The target is an archaeal dihydroneopterin aldolase: MISLRDQAIFEAGIKLGALYHQFTGTPVSPESADSLERAIEESIRNQPYVESIKVRIDREVLKKNINRFGYAELNGLMLEVELLVKVGDVRVHARMRVVDGYPLMSLERVD

The starting binder is a nanobody, numbered sequentially along its chain: EVQLVESGGGLVQAGGSLRLSCVASGIDVEFRLMAWYRQPPGNERDWVATIFLRYLIYADSVKGRFTVSRDNAKNTLYLQMNSLEPEDTATYYCWDKINRIWGQGTLVTVSS

Predicted structure:
């Protein structure tokens, strides 16, 4: 039997994975980064079970990756994501951030 | 099935303007990460602009001259090209990132 806790954890994981897959490769510059953060947040916020989301694009990593044409392609090393999912009374806080050079997706809390 | 159809290309003199259209079916352009690319004769395909919701970004070579817009009711993307130069001569494509689908392209020739 699949519990609401199991469902909430699954939803949090799939949301982070979908965010990563959907948005990596997107052209971005220091001037446009704020707008991209808001667009990603808006897109994810409207999906089922999402209670809140915060996306930050690391400007330091971004600036180091700008190509000769004036933009970078969004990658996981630039992303920090905080995601809160709610299914029934179960809340899951999940996070994406760089740990030891790897864009790690992890569960922070399940209530 | 997803389909993208570009139109509006043609011959135009340098300094002129042209508006390209990309009519989509099988997707809703309002909620899709879409882009314009161009392929100059004998060259590789170059990124021109990207649109996603309110997010807009342009290649440096076209900033201030080109504008991307969207008509959700017609499920259509537009590329308004102003102050055209001969180096803008290319086949222009719209692109749906998720499905990796290209249109057939529309040729723009800018004469001096």

The site joins a helix carrying the target's Q22 and F23, a strand carrying T26 and P27, and a helical face running through S32, A39 and S43. The binder's CDR2 lies along that face, CDR1 reaches F23 and T26, CDR3 meets Q22 and T24, and framework W47 rests on P27 and Y71. All the structures and binding effects we discuss are computed, not measured.

## Round 1: Y55Q

Y55Q, in CDR2, is computed to be strongly unfavorable. The tyrosine hydrogen-bonds to the target's S32 and P27 backbone while lying against S32, S35 and L36. Glutamine offers polar groups but no ring, and no reliable pose emerges.

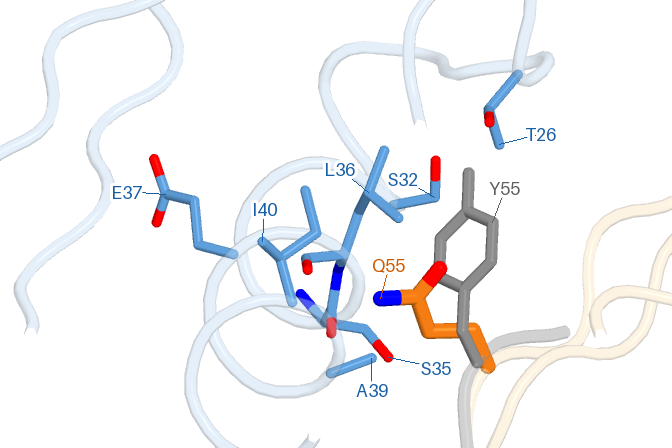
Y55Q overlaid on the earlier pose near S32, S35 and L36, with the old side chain gray, the new one orange and target residues blue. Only one of the repeated predictions is pictured each time, with dashes for its possible hydrogen bonds; a bond that most other predictions lack is treated as absent in the text.

## Round 2: Y55L

With Y55L, predicted affinity falls sharply. Leucine is hydrophobic but cannot make those side-chain hydrogen bonds, and the pose is again uncertain. This starting arrangement may need both ring and hydroxyl.

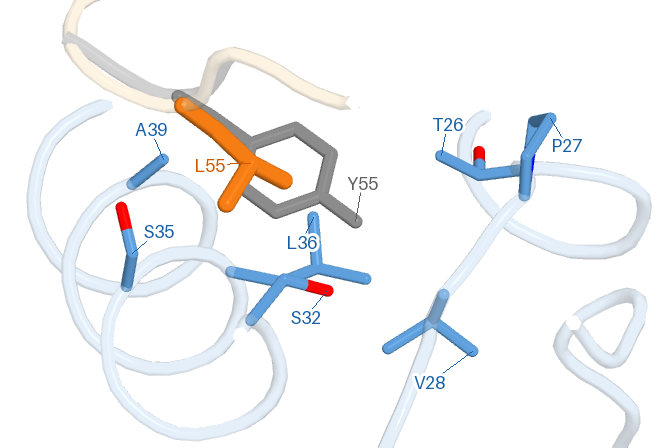
Y55L overlaid on the earlier pose near P27, S32 and L36.

## Round 3: I57Y

I57Y, also in CDR2, is predicted to be highly deleterious. Isoleucine fits against the target's P27 and V28, whereas tyrosine yields no dependable pose, perhaps because it is too bulky.

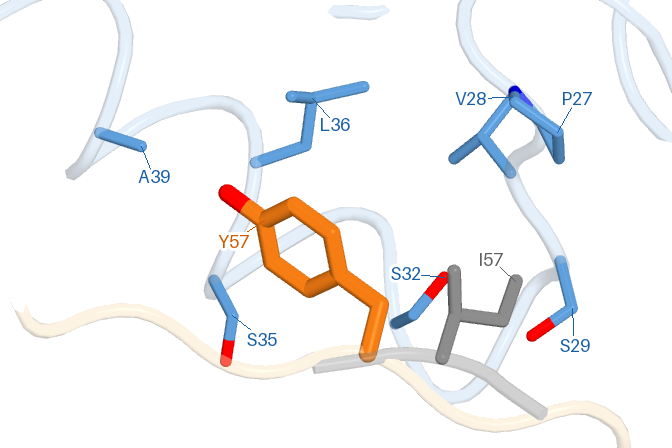
I57Y beside P27 and V28.

## Round 4: F31N

With F31N, in CDR1, predicted binding is greatly improved. Neither side chain touches the target consistently, but the pose shifts. The binder's framework N43 now hydrogen-bonds to the target's R68, and its E44 forms a salt bridge with R68 and leans on F69. Binder Y55 gives up P27 and S32.

The new framework contacts may supply the gain, though how the mutation brings them about is unclear. This becomes the best design so far.

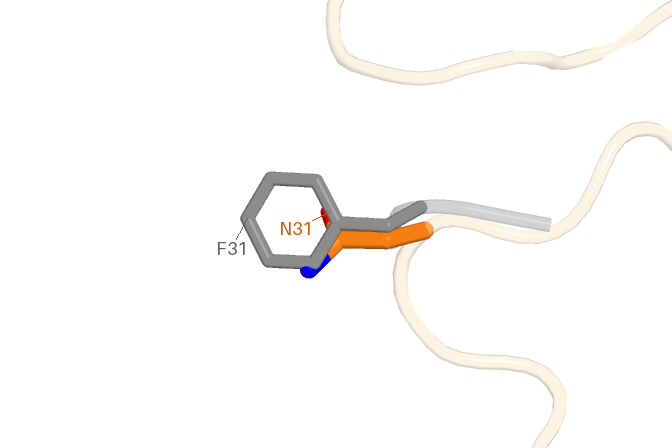
F31N, with no target residue near enough to draw.

## Round 5: L53Y

L53Y, in CDR2, is computed to be very unfavorable. Leucine covers the target's E42 and S43, while tyrosine keeps only S43, and binder I57 loses touch with S32. The ring probably sits less snugly on this helix.

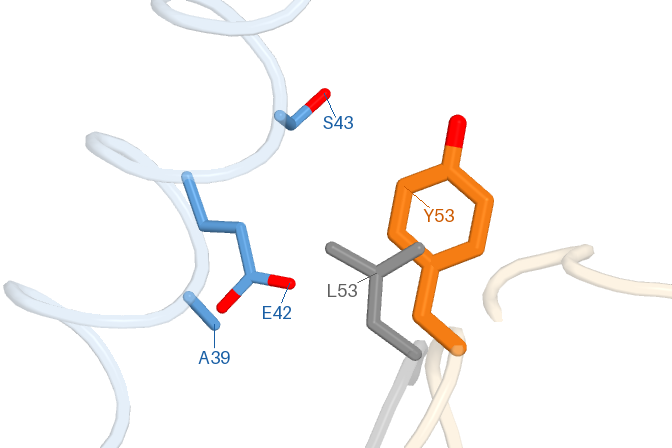
L53Y beside A39, E42 and S43.

## Round 6: L33W

Predicted affinity falls steeply with L33W. This CDR1 leucine nestles against the target's F23 and T26. Tryptophan gives no trustworthy pose, suggesting that there is little spare room.

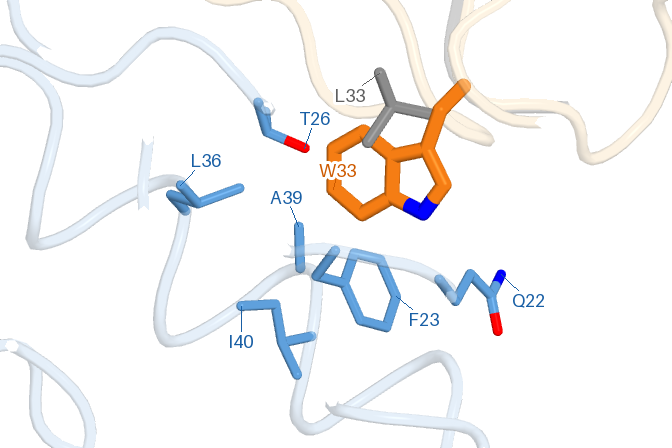
L33W overlaid on the earlier pose near F23 and T26.

## Round 7: I98L

I98L, in CDR3, is predicted to be beneficial. Isoleucine rests on the target's Q22, whereas leucine only grazes H21, so the contacts do not explain the gain. We carry it forward with F31N.

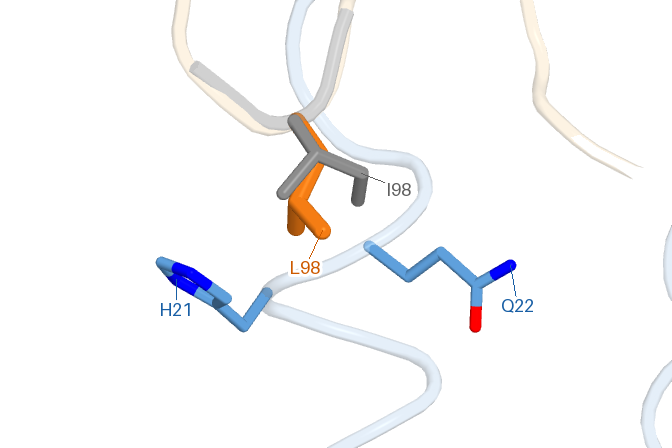
I98L beside H21 and Q22.

## Round 8: F52L

With F52L, in CDR2, predicted binding is greatly reduced. Phenylalanine spans the target's F23, A39 and S43, and leucine no longer reaches S43. The pose shifts: binder Y55 leaves R38 and returns to P27 and S32, while framework contacts from E44 to R68 and D46 to F69 disappear. In this background, the ring may help hold the newer pose.

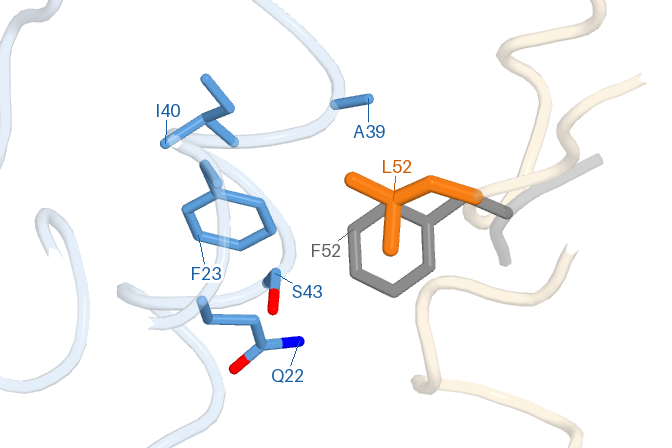
F52L beside F23, A39 and S43.

## Round 9: D28T+F52L+R100N

D28T+F52L+R100N is computed to be strongly unfavorable. Binder position 28, in CDR1, makes no lasting contact either way, while R100N, in CDR3, removes a hydrogen bond to the target's T24 backbone. L52 again misses S43, and the pose shifts at the cost of the same framework contacts. F52L alone could account for the result, and its companions do not rescue it.

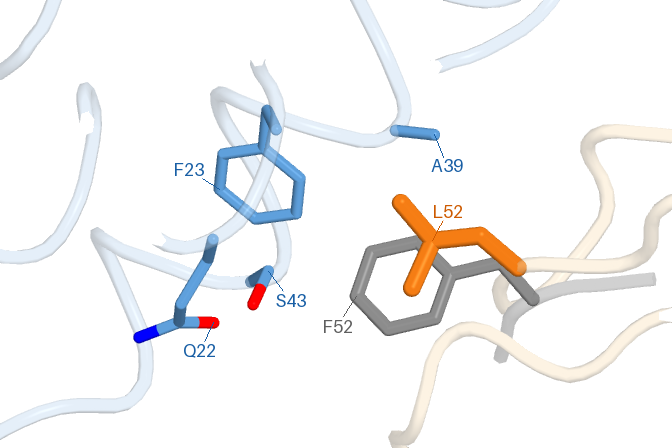
F52L, one of this round's mutations, near F23, A39 and S43.

## Round 10: Y55H

With Y55H, predicted affinity falls. In the best design so far, Y55 lies against the target's R38, A39 and E42 and hydrogen-bonds to E42. Histidine preserves that bond and the contacts with R38 and A39, but not the packing on E42. Its smaller ring may cover the helix less fully.

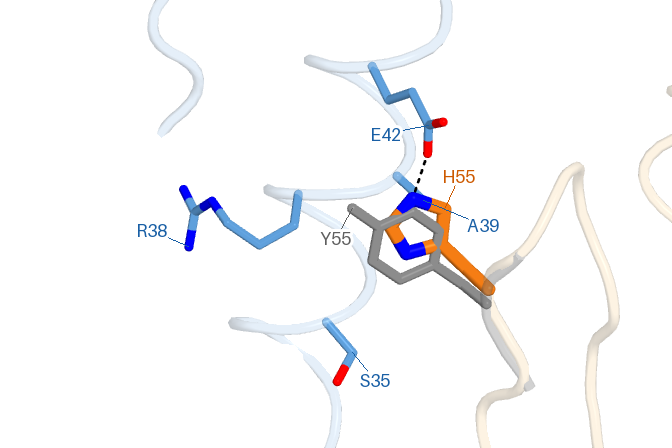
Y55H beside R38, A39 and E42.

## Round 11: V29I+F52L+Y55H

V29I+F52L+Y55H is predicted to be beneficial. Binder position 29, in CDR1, has no persistent target contact before or after. L52 keeps the target's F23 and A39, and H55 keeps R38, A39 and the hydrogen bond to E42. Elsewhere, binder I57 gains L36 and L98 gains Q22.

Notice that F52L and Y55H were each computed to be unfavorable alone. The smaller side chains may settle better together, or I29 may reshape its loop, but we cannot separate these explanations. All three join the best design so far.

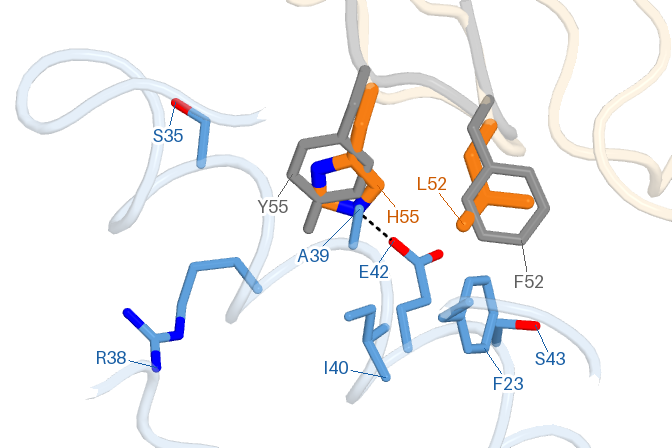
F52L and Y55H near F23, R38, A39 and E42.

## Round 12: L98I+N99L+R100N

With L98I+N99L+R100N, all in CDR3, predicted binding is essentially unchanged. Position 98 still meets the target's Q22, position 99 stays out of contact, and position 100 loses only a glancing touch on T24. Binder K97 gains a hydrogen bond to the Q22 backbone. This stretch seems tolerant, and we keep the round 11 design.

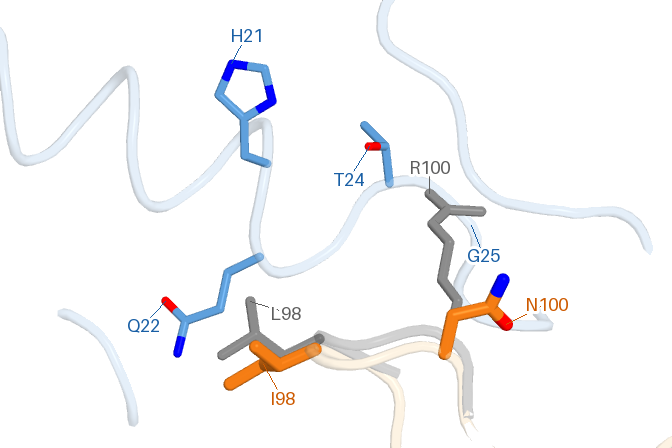
L98I and R100N near H21, Q22 and T24.

## Round 13: R54I

R54I, in CDR2, is predicted to be severely deleterious. Arginine lies against the target's E42 and forms a salt bridge with it, while isoleucine makes no stable contact. Binder K97 gains the Q22 backbone bond but loses packing on T24, and L98 leaves Q22. The missing charge pair is the likeliest cause.

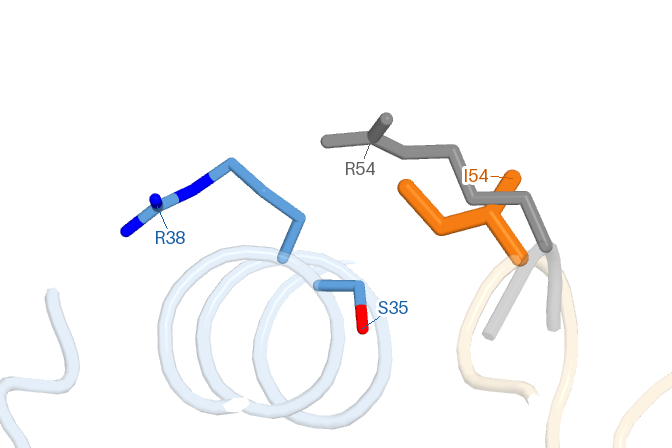
R54I near S35 and R38, with the old binder overlaid on the new pose.

## Round 14: L52I+W95G+L98I

Predicted affinity falls a long way with L52I+W95G+L98I. The binder adopts a different pose, with position 52 moving from the target's F23 and A39 to Y102, and position 98 from Q22 to L104. W95, at the base of CDR3, only brushed G25 and P27, and glycine loses even that. Removing so large a side chain could destabilize the loop, but W95G is not tested alone.

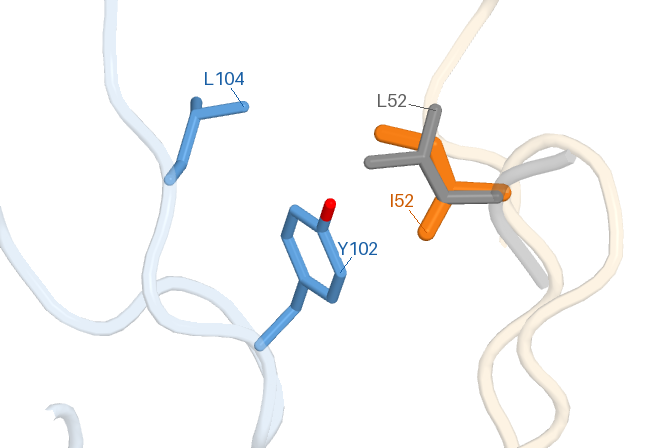
L52I near Y102 and L104, with the old binder overlaid on the new pose.

## Round 15: L98Q

L98Q is predicted to be neutral. Glutamine gives up leucine's contact with the target's Q22, while binder K97 trades packing on T24 for a hydrogen bond to the Q22 backbone. The changes may offset each other, and we keep L98.

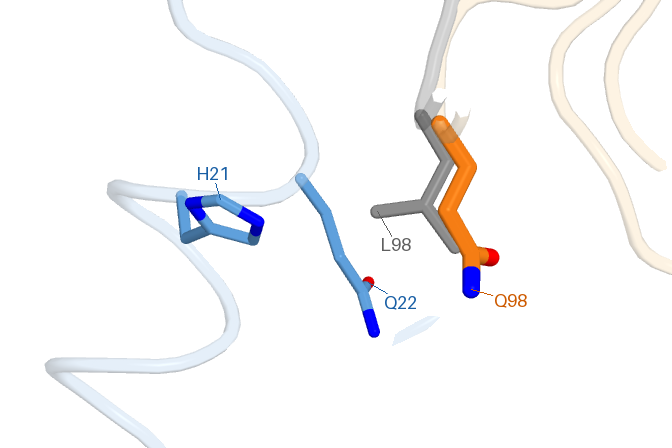
L98Q beside H21 and Q22.

## Round 16: D28N+L52I+L98E

D28N+L52I+L98E leaves predicted binding about the same. Position 28 remains out of contact, I52 holds the target's F23 and A39 as leucine did, and E98 lets go of Q22. Binder K97 makes the same trade as before, and R54 loses its packing on E42. Isoleucine is thus tolerated at 52 here, which adds to the suspicion of W95G in round 14. We keep none of these mutations.

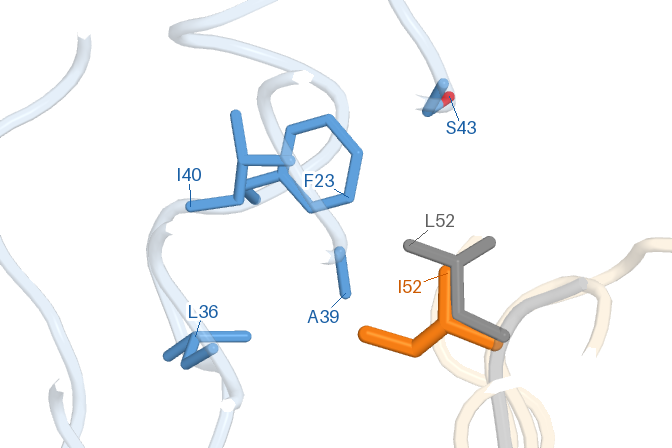
L52I beside F23, L36 and A39.

## What this target wants

The best design overall comes from round 11 and carries V29I+F31N+F52L+Y55H+I98L. Its modelled interface is confident, and its predicted binding is greatly improved over the start.

Its sequence is: EVQLVESGGGLVQAGGSLRLSCVASGIDIENRLMAWYRQPPGNERDWVATILLRHLIYADSVKGRFTVSRDNAKNTLYLQMNSLEPEDTATYYCWDKLNRIWGQGTLVTVSS

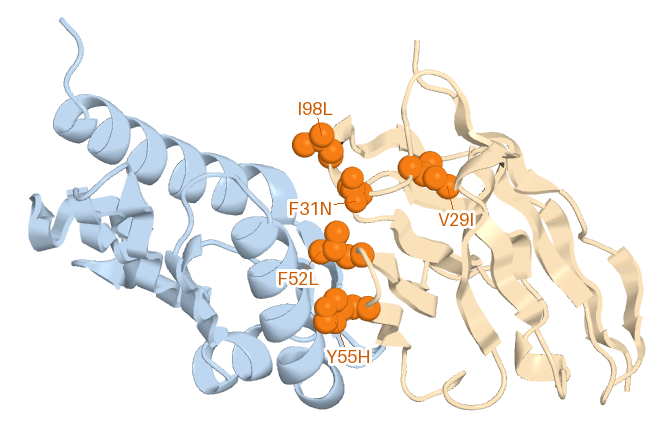
The final complex, with the target pale blue, the binder pale orange and the mutated side chains as orange spheres.

The predictions favor moderately sized hydrophobic side chains at the center: binder L33 on the target's F23 and T26, L52 on F23 and A39, L53 on E42 and S43, and I57 on S32, S35 and L36. Beside these, they favor a positive charge at 54 and a hydrogen-bonding ring at 55, both facing the target's E42. The choices at 52 and 55 depend on context, with leucine and histidine favored only when introduced together with I29.

Around this center, the favored pose sets the binder's N43, E44 and D46 against the target's R68 and F69, and W47 against P27 and Y71. Binder K97 hydrogen-bonds to the backbone of the target's H21 and T24. These binder positions are never varied, so their roles rest on contacts alone. Asparagine is favored over phenylalanine at 31 despite making no steady contact, and position 98 accepts several kinds of side chain.

The predictions argue against bulky aromatics at 33, 53 and 57, glutamine or leucine at 55 in the starting pose, a hydrophobic replacement for R54 and, more tentatively, glycine at 95.